Client: The site I'm interested in features a tryptophan on a strand, beside a helix and a proline-rich loop. It belongs to a DUF2188 domain-containing protein from Mycobacteriaceae.

The target sequence: MTTKWDVVVIEPTDPGITKPSDEELQATTIDGADEADARQIYADRLRATENRPHTAVQLRCEGRIIEHWPPR

My starting nanobody, numbered sequentially: QVQLQESGGGLVQAGGSLRLSCVASGRTSSSDPMVWFRQAPGKERKFVAAIFLRNTYYAESVKGRFTISRDNAKNTVHLQMNSLKPEDTAVYYCHSWDLNVLESYWGKGTQVTVSS

The predicted pose of the binder on its target:
């Protein structure tokens, strides 16, 4: 039995939107092969936020949010 | 091993200002996230502000009053706290996350007390 780890990227549907509402955001889930892989995916997607100030990234274990960027 | 050291806390009257500093030492990267959290007695630790790359982030309760900035030459992050309120009273912690080895580090905290 393998614990499921994934990363969710939440970002504007239109990259030109500067103040997106919740309805203007989309979520993409990226499965990790294991915890270490998911944590690496999380770190990589955090680095990609430099030019995407409205992007959020979540690390999840069995659907539970373990890390959320930006912090809440 | 990374060490974070907060400074600048103290006692101030409501409406006053304080400037917190967090100095990182050891094997650190200026590209790692730097985050301020605070914890009031008997409460959970709560997010205050963060700086990562060229982006800044704020909890709604501090927007417009607090400003986070980074001095990469000194591996230091600052939190300028203006218009302080008694509800800002807490121990303030800085936190960094090394994105290469995926380890987090916490400072020991600095007490901020805002009297009415």
């Amino acid at each position: 039995m393998t614990t499921k780890w994934d990363v969710v990227v939440i970002e504007p549907t239109d990259p030109g939107i500067t103040k997106p509402s919740d309805e203007e955001l989309q979520a993409t889930t990226i499965d990790g092969a294991d915890e270490a892989d998911a944590r690496q995916i999380y770190a990589d997607r955090l680095r990609a936020t430099e030019n995407r100030p409205h992007t959020a990234v979540q690390l999840r274990c069995e659907g539970r949010i373990i890390e959320h960027w930006p912090p809440r | 091993q990374v060490q974070l050291q907060e400074s600048g806390g103290g006692l101030v009257q409501a409406g006053g200002s304080l400037r917190l500093s967090c100095v990182a030492s050891g094997r650190t990267s200026s590209s790692d996230p730097m985050v301020w959290f605070r914890q009031a007695p008997g409460k959970e630790r709560k997010f205050v502000a963060a700086i990562f790359l060229r982006n800044t982030y704020y909890a709604e309760s501090v927007k417009g009053r607090f400003t986070i900035s980074r001095d990469n030459a000194k591996n230091t992050v600052h939190l300028q706290m203006n218009s302080l309120k008694p509800e800002d009273t807490a121990v303030y912690y800085c936190h960094s996350w090394d994105l290469n080895v995926l380890e987090s580090y916490w400072g020991k905290g600095t007490q901020v007390t805002v009297s009415s």

Consultant: That is the target's Trp69, which the binder's Pro33, Val35, Phe52 and Tyr57 surround. Every structure and binding effect here is computed, and none is measured.

Client: The first step mutates the binder's phenylalanine 52 to arginine in CDR2. The ring rests on target Leu46, Arg47 and Trp69. Does affinity go up or down?

Consultant: Sharply down, by prediction, with no reliable pose. A charge may sit badly on that largely nonpolar patch in this design.

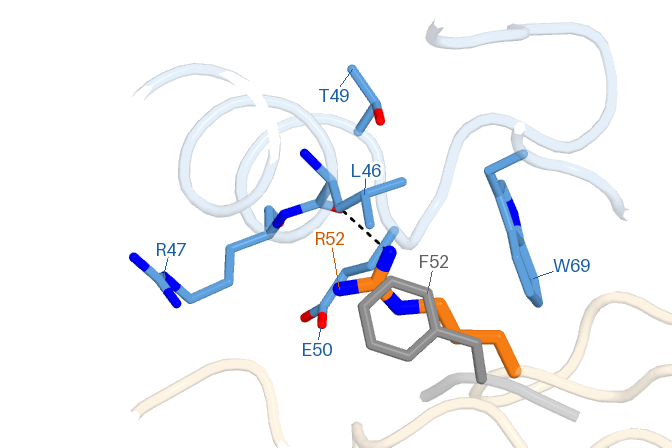
Phenylalanine 52 (gray) to arginine (orange), with target Leu46, Arg47, Glu50 and Trp69 (blue). These views use one predicted model apiece and draw its polar contacts as dashes; the text follows the consensus of the predictions, so the two can differ.

Client: Characterise asparagine 55 to serine. This CDR2 amide hydrogen-bonds to the target backbone at Thr49 and Glu50.

Consultant: Impaired binding is predicted, and the placement is uncertain. Serine may be too short to keep those bonds.

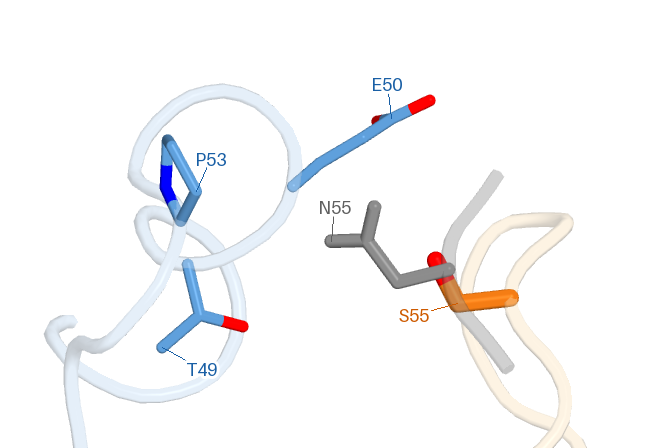
Asparagine 55 to serine, near target Thr49 and Glu50.

Client: CDR2's Leu53 touches target Arg47 and Glu50. How does leucine 53 to isoleucine affect the bound state?

Consultant: The modelled complex is destabilised and has no dependable geometry. Branching nearer the backbone may spoil the fit.

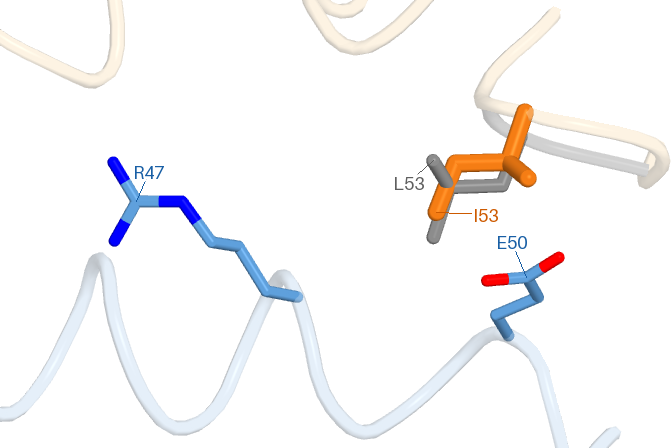
Leucine 53 to isoleucine, beside target Arg47 and Glu50.

Client: Is phenylalanine 52 to leucine, replacing the ring on target Leu46, Arg47 and Trp69, a poorer binder than the incumbent?

Consultant: Yes, it is predicted to be poorer, without a convincing pose. Leucine probably covers too little of the patch.

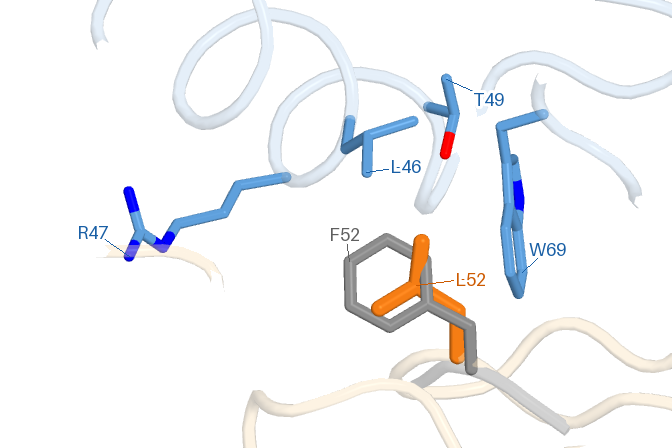
Phenylalanine 52 to leucine, with target Leu46, Arg47 and Trp69.

Client: Summarise arginine 54 to serine. This CDR2 arginine lies against target Glu50 and hydrogen-bonds to Asn51.

Consultant: Predicted binding is essentially unaltered, so the incumbent stays. Serine bonds to target Asn51, including its backbone, perhaps offsetting the binder's lost Asn55 bond to Glu50.

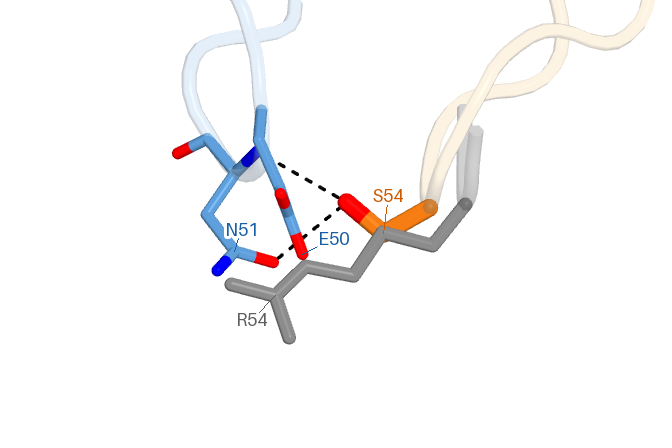
Arginine 54 to serine, beside target Glu50 and Asn51.

Client: What's the verdict on asparagine 55 to tyrosine, replacing the amide bonded to target Thr49 and Glu50?

Consultant: Unfavourable, with weaker predicted binding and no settled arrangement. A bulky ring probably cannot reproduce those backbone bonds.

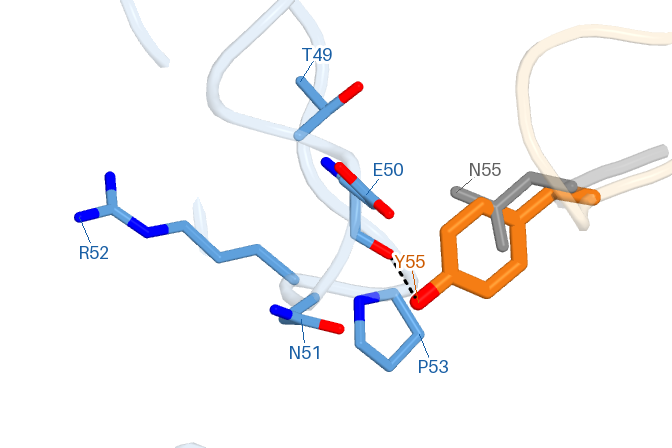
Asparagine 55 to tyrosine, near target Thr49, Glu50 and Asn51.

Client: CDR3's Leu99 covers target Ala43, Leu46 and Arg47, and its backbone bonds to Arg47. Which way does leucine 99 to tyrosine push affinity?

Consultant: Down, in the prediction. Tyrosine touches the same residues but bonds to Ala43's backbone instead. CDR3 gains hydrogen bonds while CDR2 loses contacts, suggesting the larger ring shifts the binder.

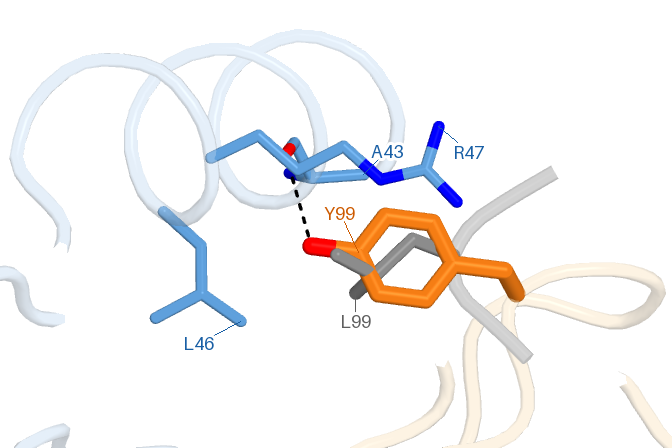
Leucine 99 to tyrosine, against target Ala43, Leu46 and Arg47.

Client: How would you describe asparagine 55 to histidine, again at the link to the target's Thr49 and Glu50 backbone?

Consultant: Computed binding is impaired. Histidine leans on Glu50 and keeps that bond, but loses Thr49. Asparagine seems to suit this design's geometry better.

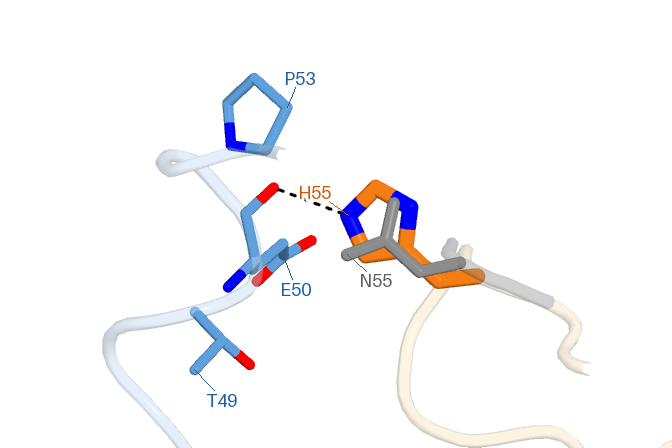
Asparagine 55 to histidine, beside target Thr49 and Glu50.

Client: CDR3's Trp97 sits against target Tyr42 and Glu67. What does tryptophan 97 to phenylalanine do to the bound state?

Consultant: It is greatly stabilised in the model, and this becomes the incumbent. Phenylalanine keeps both contacts and adds target Ala43. The binder's Pro33 reaches Leu46, its His95 bonds to Glu67, and its Leu102 backbone bonds to Arg39, although some contacts with Arg47 and Thr49 go. The smaller ring probably lets the surfaces settle together.

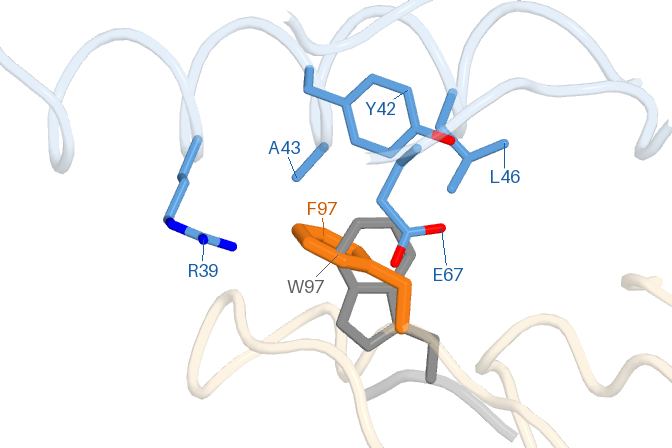
Tryptophan 97 to phenylalanine, with target Tyr42, Ala43 and Glu67.

Client: CDR2's Tyr57 lies on target Trp69 and Pro70. Is tyrosine 57 to phenylalanine a poorer binder?

Consultant: No, it is predicted to be about equivalent, and isn't carried forward. Both contacts persist, though the binder's Phe97 leaves Ala43. The hydroxyl appears dispensable.

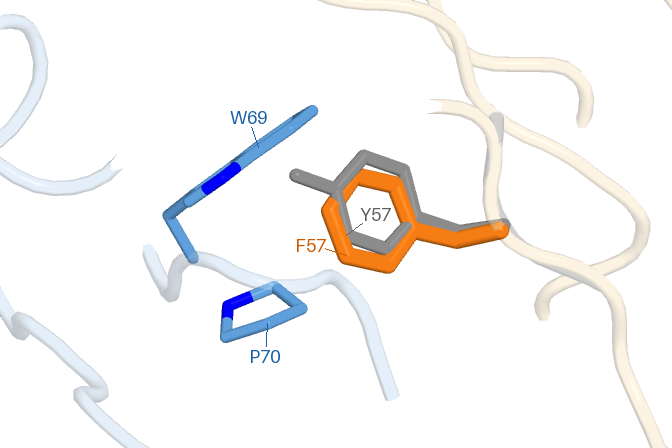
Tyrosine 57 to phenylalanine, against target Trp69 and Pro70.

Client: Sum up phenylalanine 52 to tryptophan, where the ring still touches target Leu46, Arg47 and Trp69.

Consultant: Expected binding is much the same, so phenylalanine stays. Tryptophan keeps those partners, while the binder's Asn55 loses its Glu50 bond. There seems to be room, but no reward for filling it.

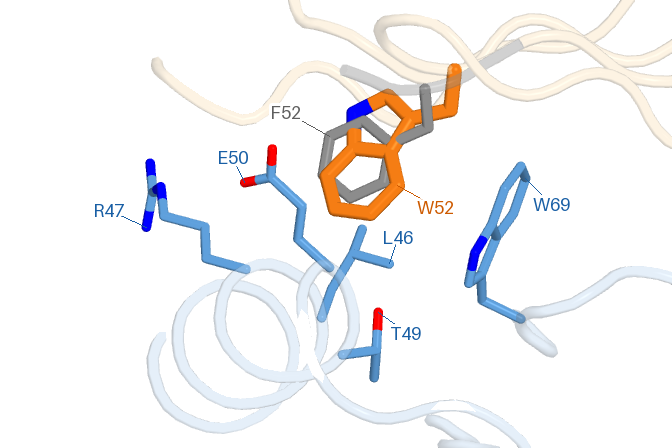
Phenylalanine 52 to tryptophan, with target Leu46, Arg47 and Trp69.

Client: Your verdict on leucine 99 to aspartate? The leucine now contacts target Ala43 and Arg47, with a backbone bond to Arg47.

Consultant: Very unfavourable: predicted binding is far weaker, with no trustworthy pose. Despite the nearby arginine, burying a carboxylate against this helix is probably costly.

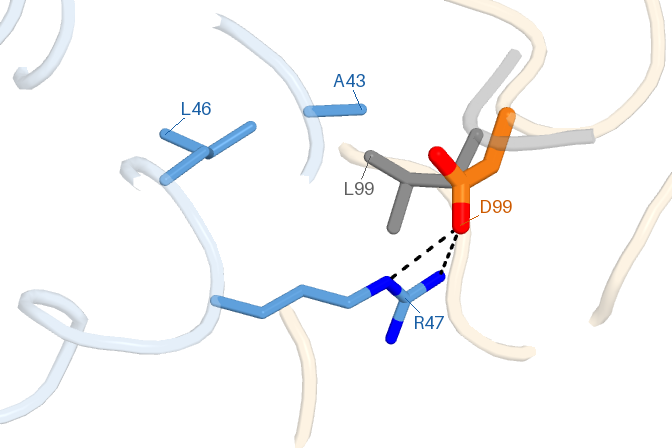
Leucine 99 to aspartate, near target Ala43, Leu46 and Arg47.

Client: With Phe97 in place, does phenylalanine 52 to leucine, on target Leu46, Arg47 and Trp69, raise or lower affinity?

Consultant: The prediction is lower. Leucine holds Leu46 and Trp69 but misses Arg47, again suggesting too little reach.

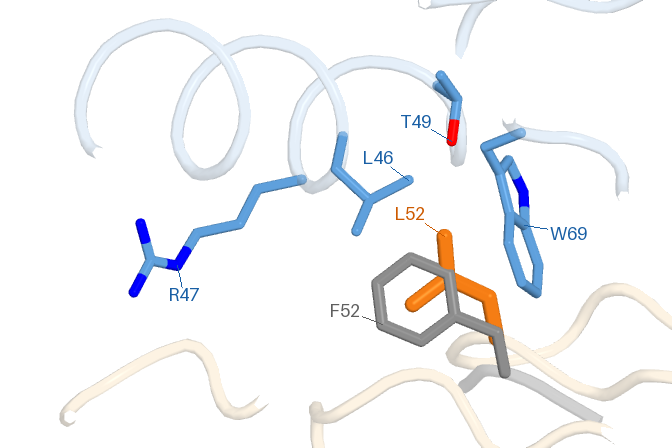
Phenylalanine 52 to leucine, beside target Leu46, Arg47 and Trp69.

Client: Characterise phenylalanine 52 to arginine in this same background, replacing the ring on target Leu46, Arg47 and Trp69.

Consultant: Improved binding is predicted, making this the incumbent. Arginine lies along Leu46 and Trp69 and forms a salt bridge with target Glu50, while the binder's Arg54 and Asn55 lose their bonds to Glu50. The same mutation fares very badly alongside Trp97, so Phe97 may seat the binder where the charge can find a partner.

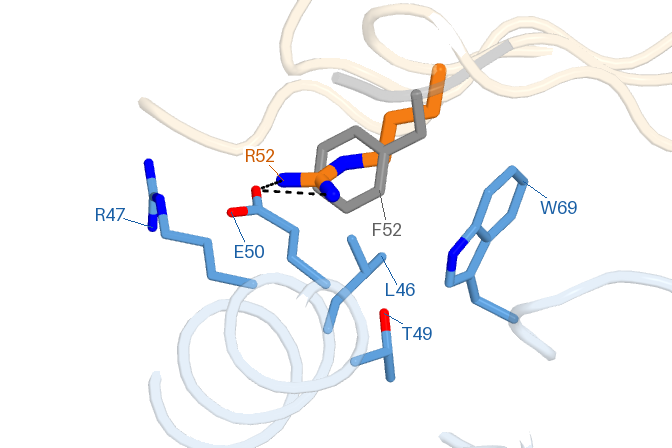
Phenylalanine 52 to arginine, with target Leu46, Glu50 and Trp69.

Client: CDR3's Leu102 touches target Arg39 and Gln40, with a backbone bond to Arg39. What is the impact of leucine 102 to phenylalanine?

Consultant: The computed bound state is destabilised. The ring keeps those contacts and adds Ala43, and the binder's Ser104 bonds to Arg39. But its Val35 and Tyr57 lose target Pro71 and Pro70, respectively, so the bulk may tilt it off that loop.

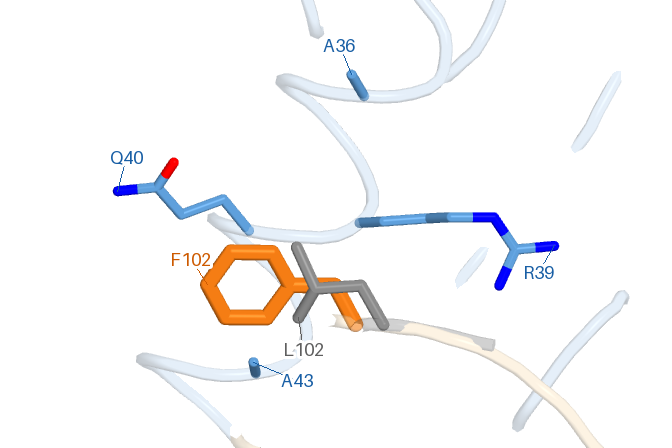
Leucine 102 to phenylalanine, with target Arg39, Gln40 and Ala43.

Client: Leu53 now touches only target Glu50. Does leucine 53 to glycine give a poorer binder?

Consultant: Yes, far poorer by prediction, and its position is unresolved. Glycine removes the packing and may loosen the loop carrying the binder's Arg52.

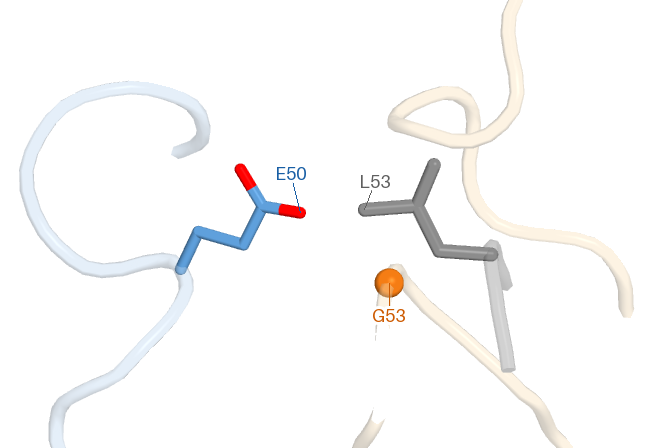
Leucine 53 to glycine, near target Glu50.

Client: Summarise phenylalanine 97 to alanine, where the ring meets target Tyr42 and Glu67.

Consultant: Predicted binding is greatly reduced. Alanine retains only Glu67. The binder's Leu99 picks up Tyr42, but its Pro33, Val35 and Leu53 all lose contacts. Shrinking this far probably leaves a cavity.

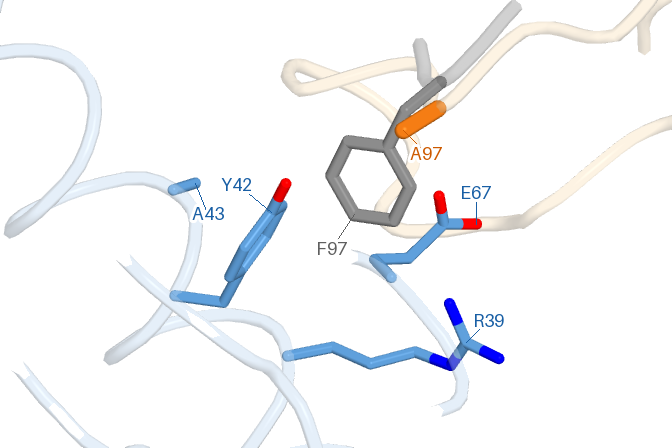
Phenylalanine 97 to alanine, with target Tyr42 and Glu67.

Client: And the verdict on tyrosine 57 to leucine, on target Trp69 and Pro70?

Consultant: Unfavourable, with weaker modelled binding. Leucine touches both, so the contacts alone don't explain it. A flat ring may simply fit them better.

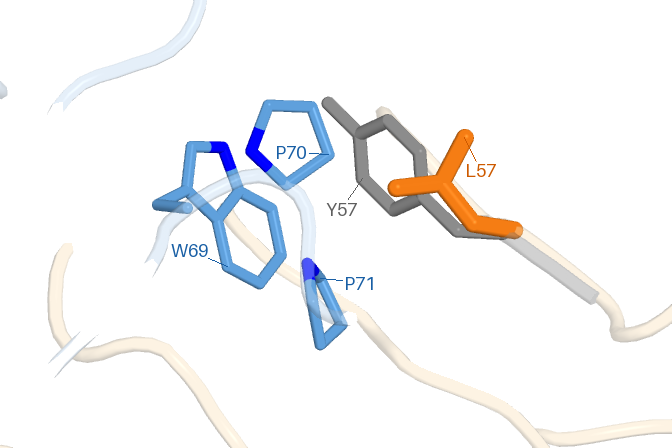
Tyrosine 57 to leucine, against target Trp69 and Pro70.

Client: Which design is best overall?

Consultant: The one combining tryptophan 97 to phenylalanine with phenylalanine 52 to arginine. It is predicted to bind far better than the start, with moderate confidence in the interface.

Its sequence: QVQLQESGGGLVQAGGSLRLSCVASGRTSSSDPMVWFRQAPGKERKFVAAIRLRNTYYAESVKGRFTISRDNAKNTVHLQMNSLKPEDTAVYYCHSFDLNVLESYWGKGTQVTVSS

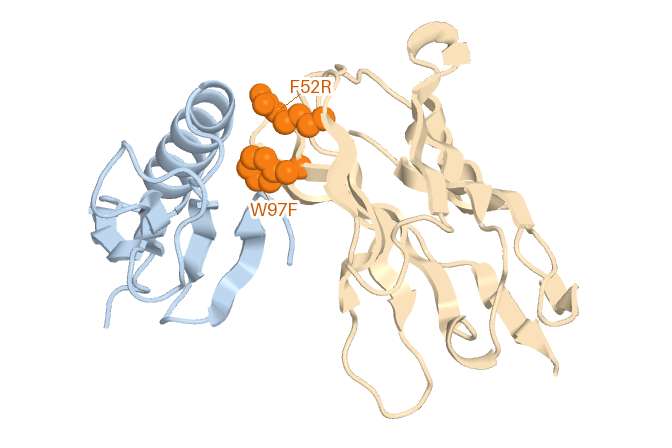
The final complex, target pale blue and binder pale orange, with the side chains at mutated positions 52 and 97 as orange spheres.

Client: So what does this target want?

Consultant: The predictions favour a medium-sized ring at binder position 97, against target Tyr42 and Glu67. With phenylalanine there, they favour arginine at 52, spanning target Leu46 and Trp69 to pair with Glu50. They prefer an aromatic at 57 over Trp69 and Pro70, and leucines at 53, 99 and 102 along the target helix. The binder's framework Phe47 also covers target Pro71 and Arg72, though no step tests it.

They disfavour extra bulk at 99 or 102, aspartate at 99, alanine at 97, isoleucine or glycine at 53, and leucine at 52 or 57. In the starting design, position 54 tolerates serine, while 55 prefers asparagine. Avoid arginine at 52 while tryptophan remains at 97.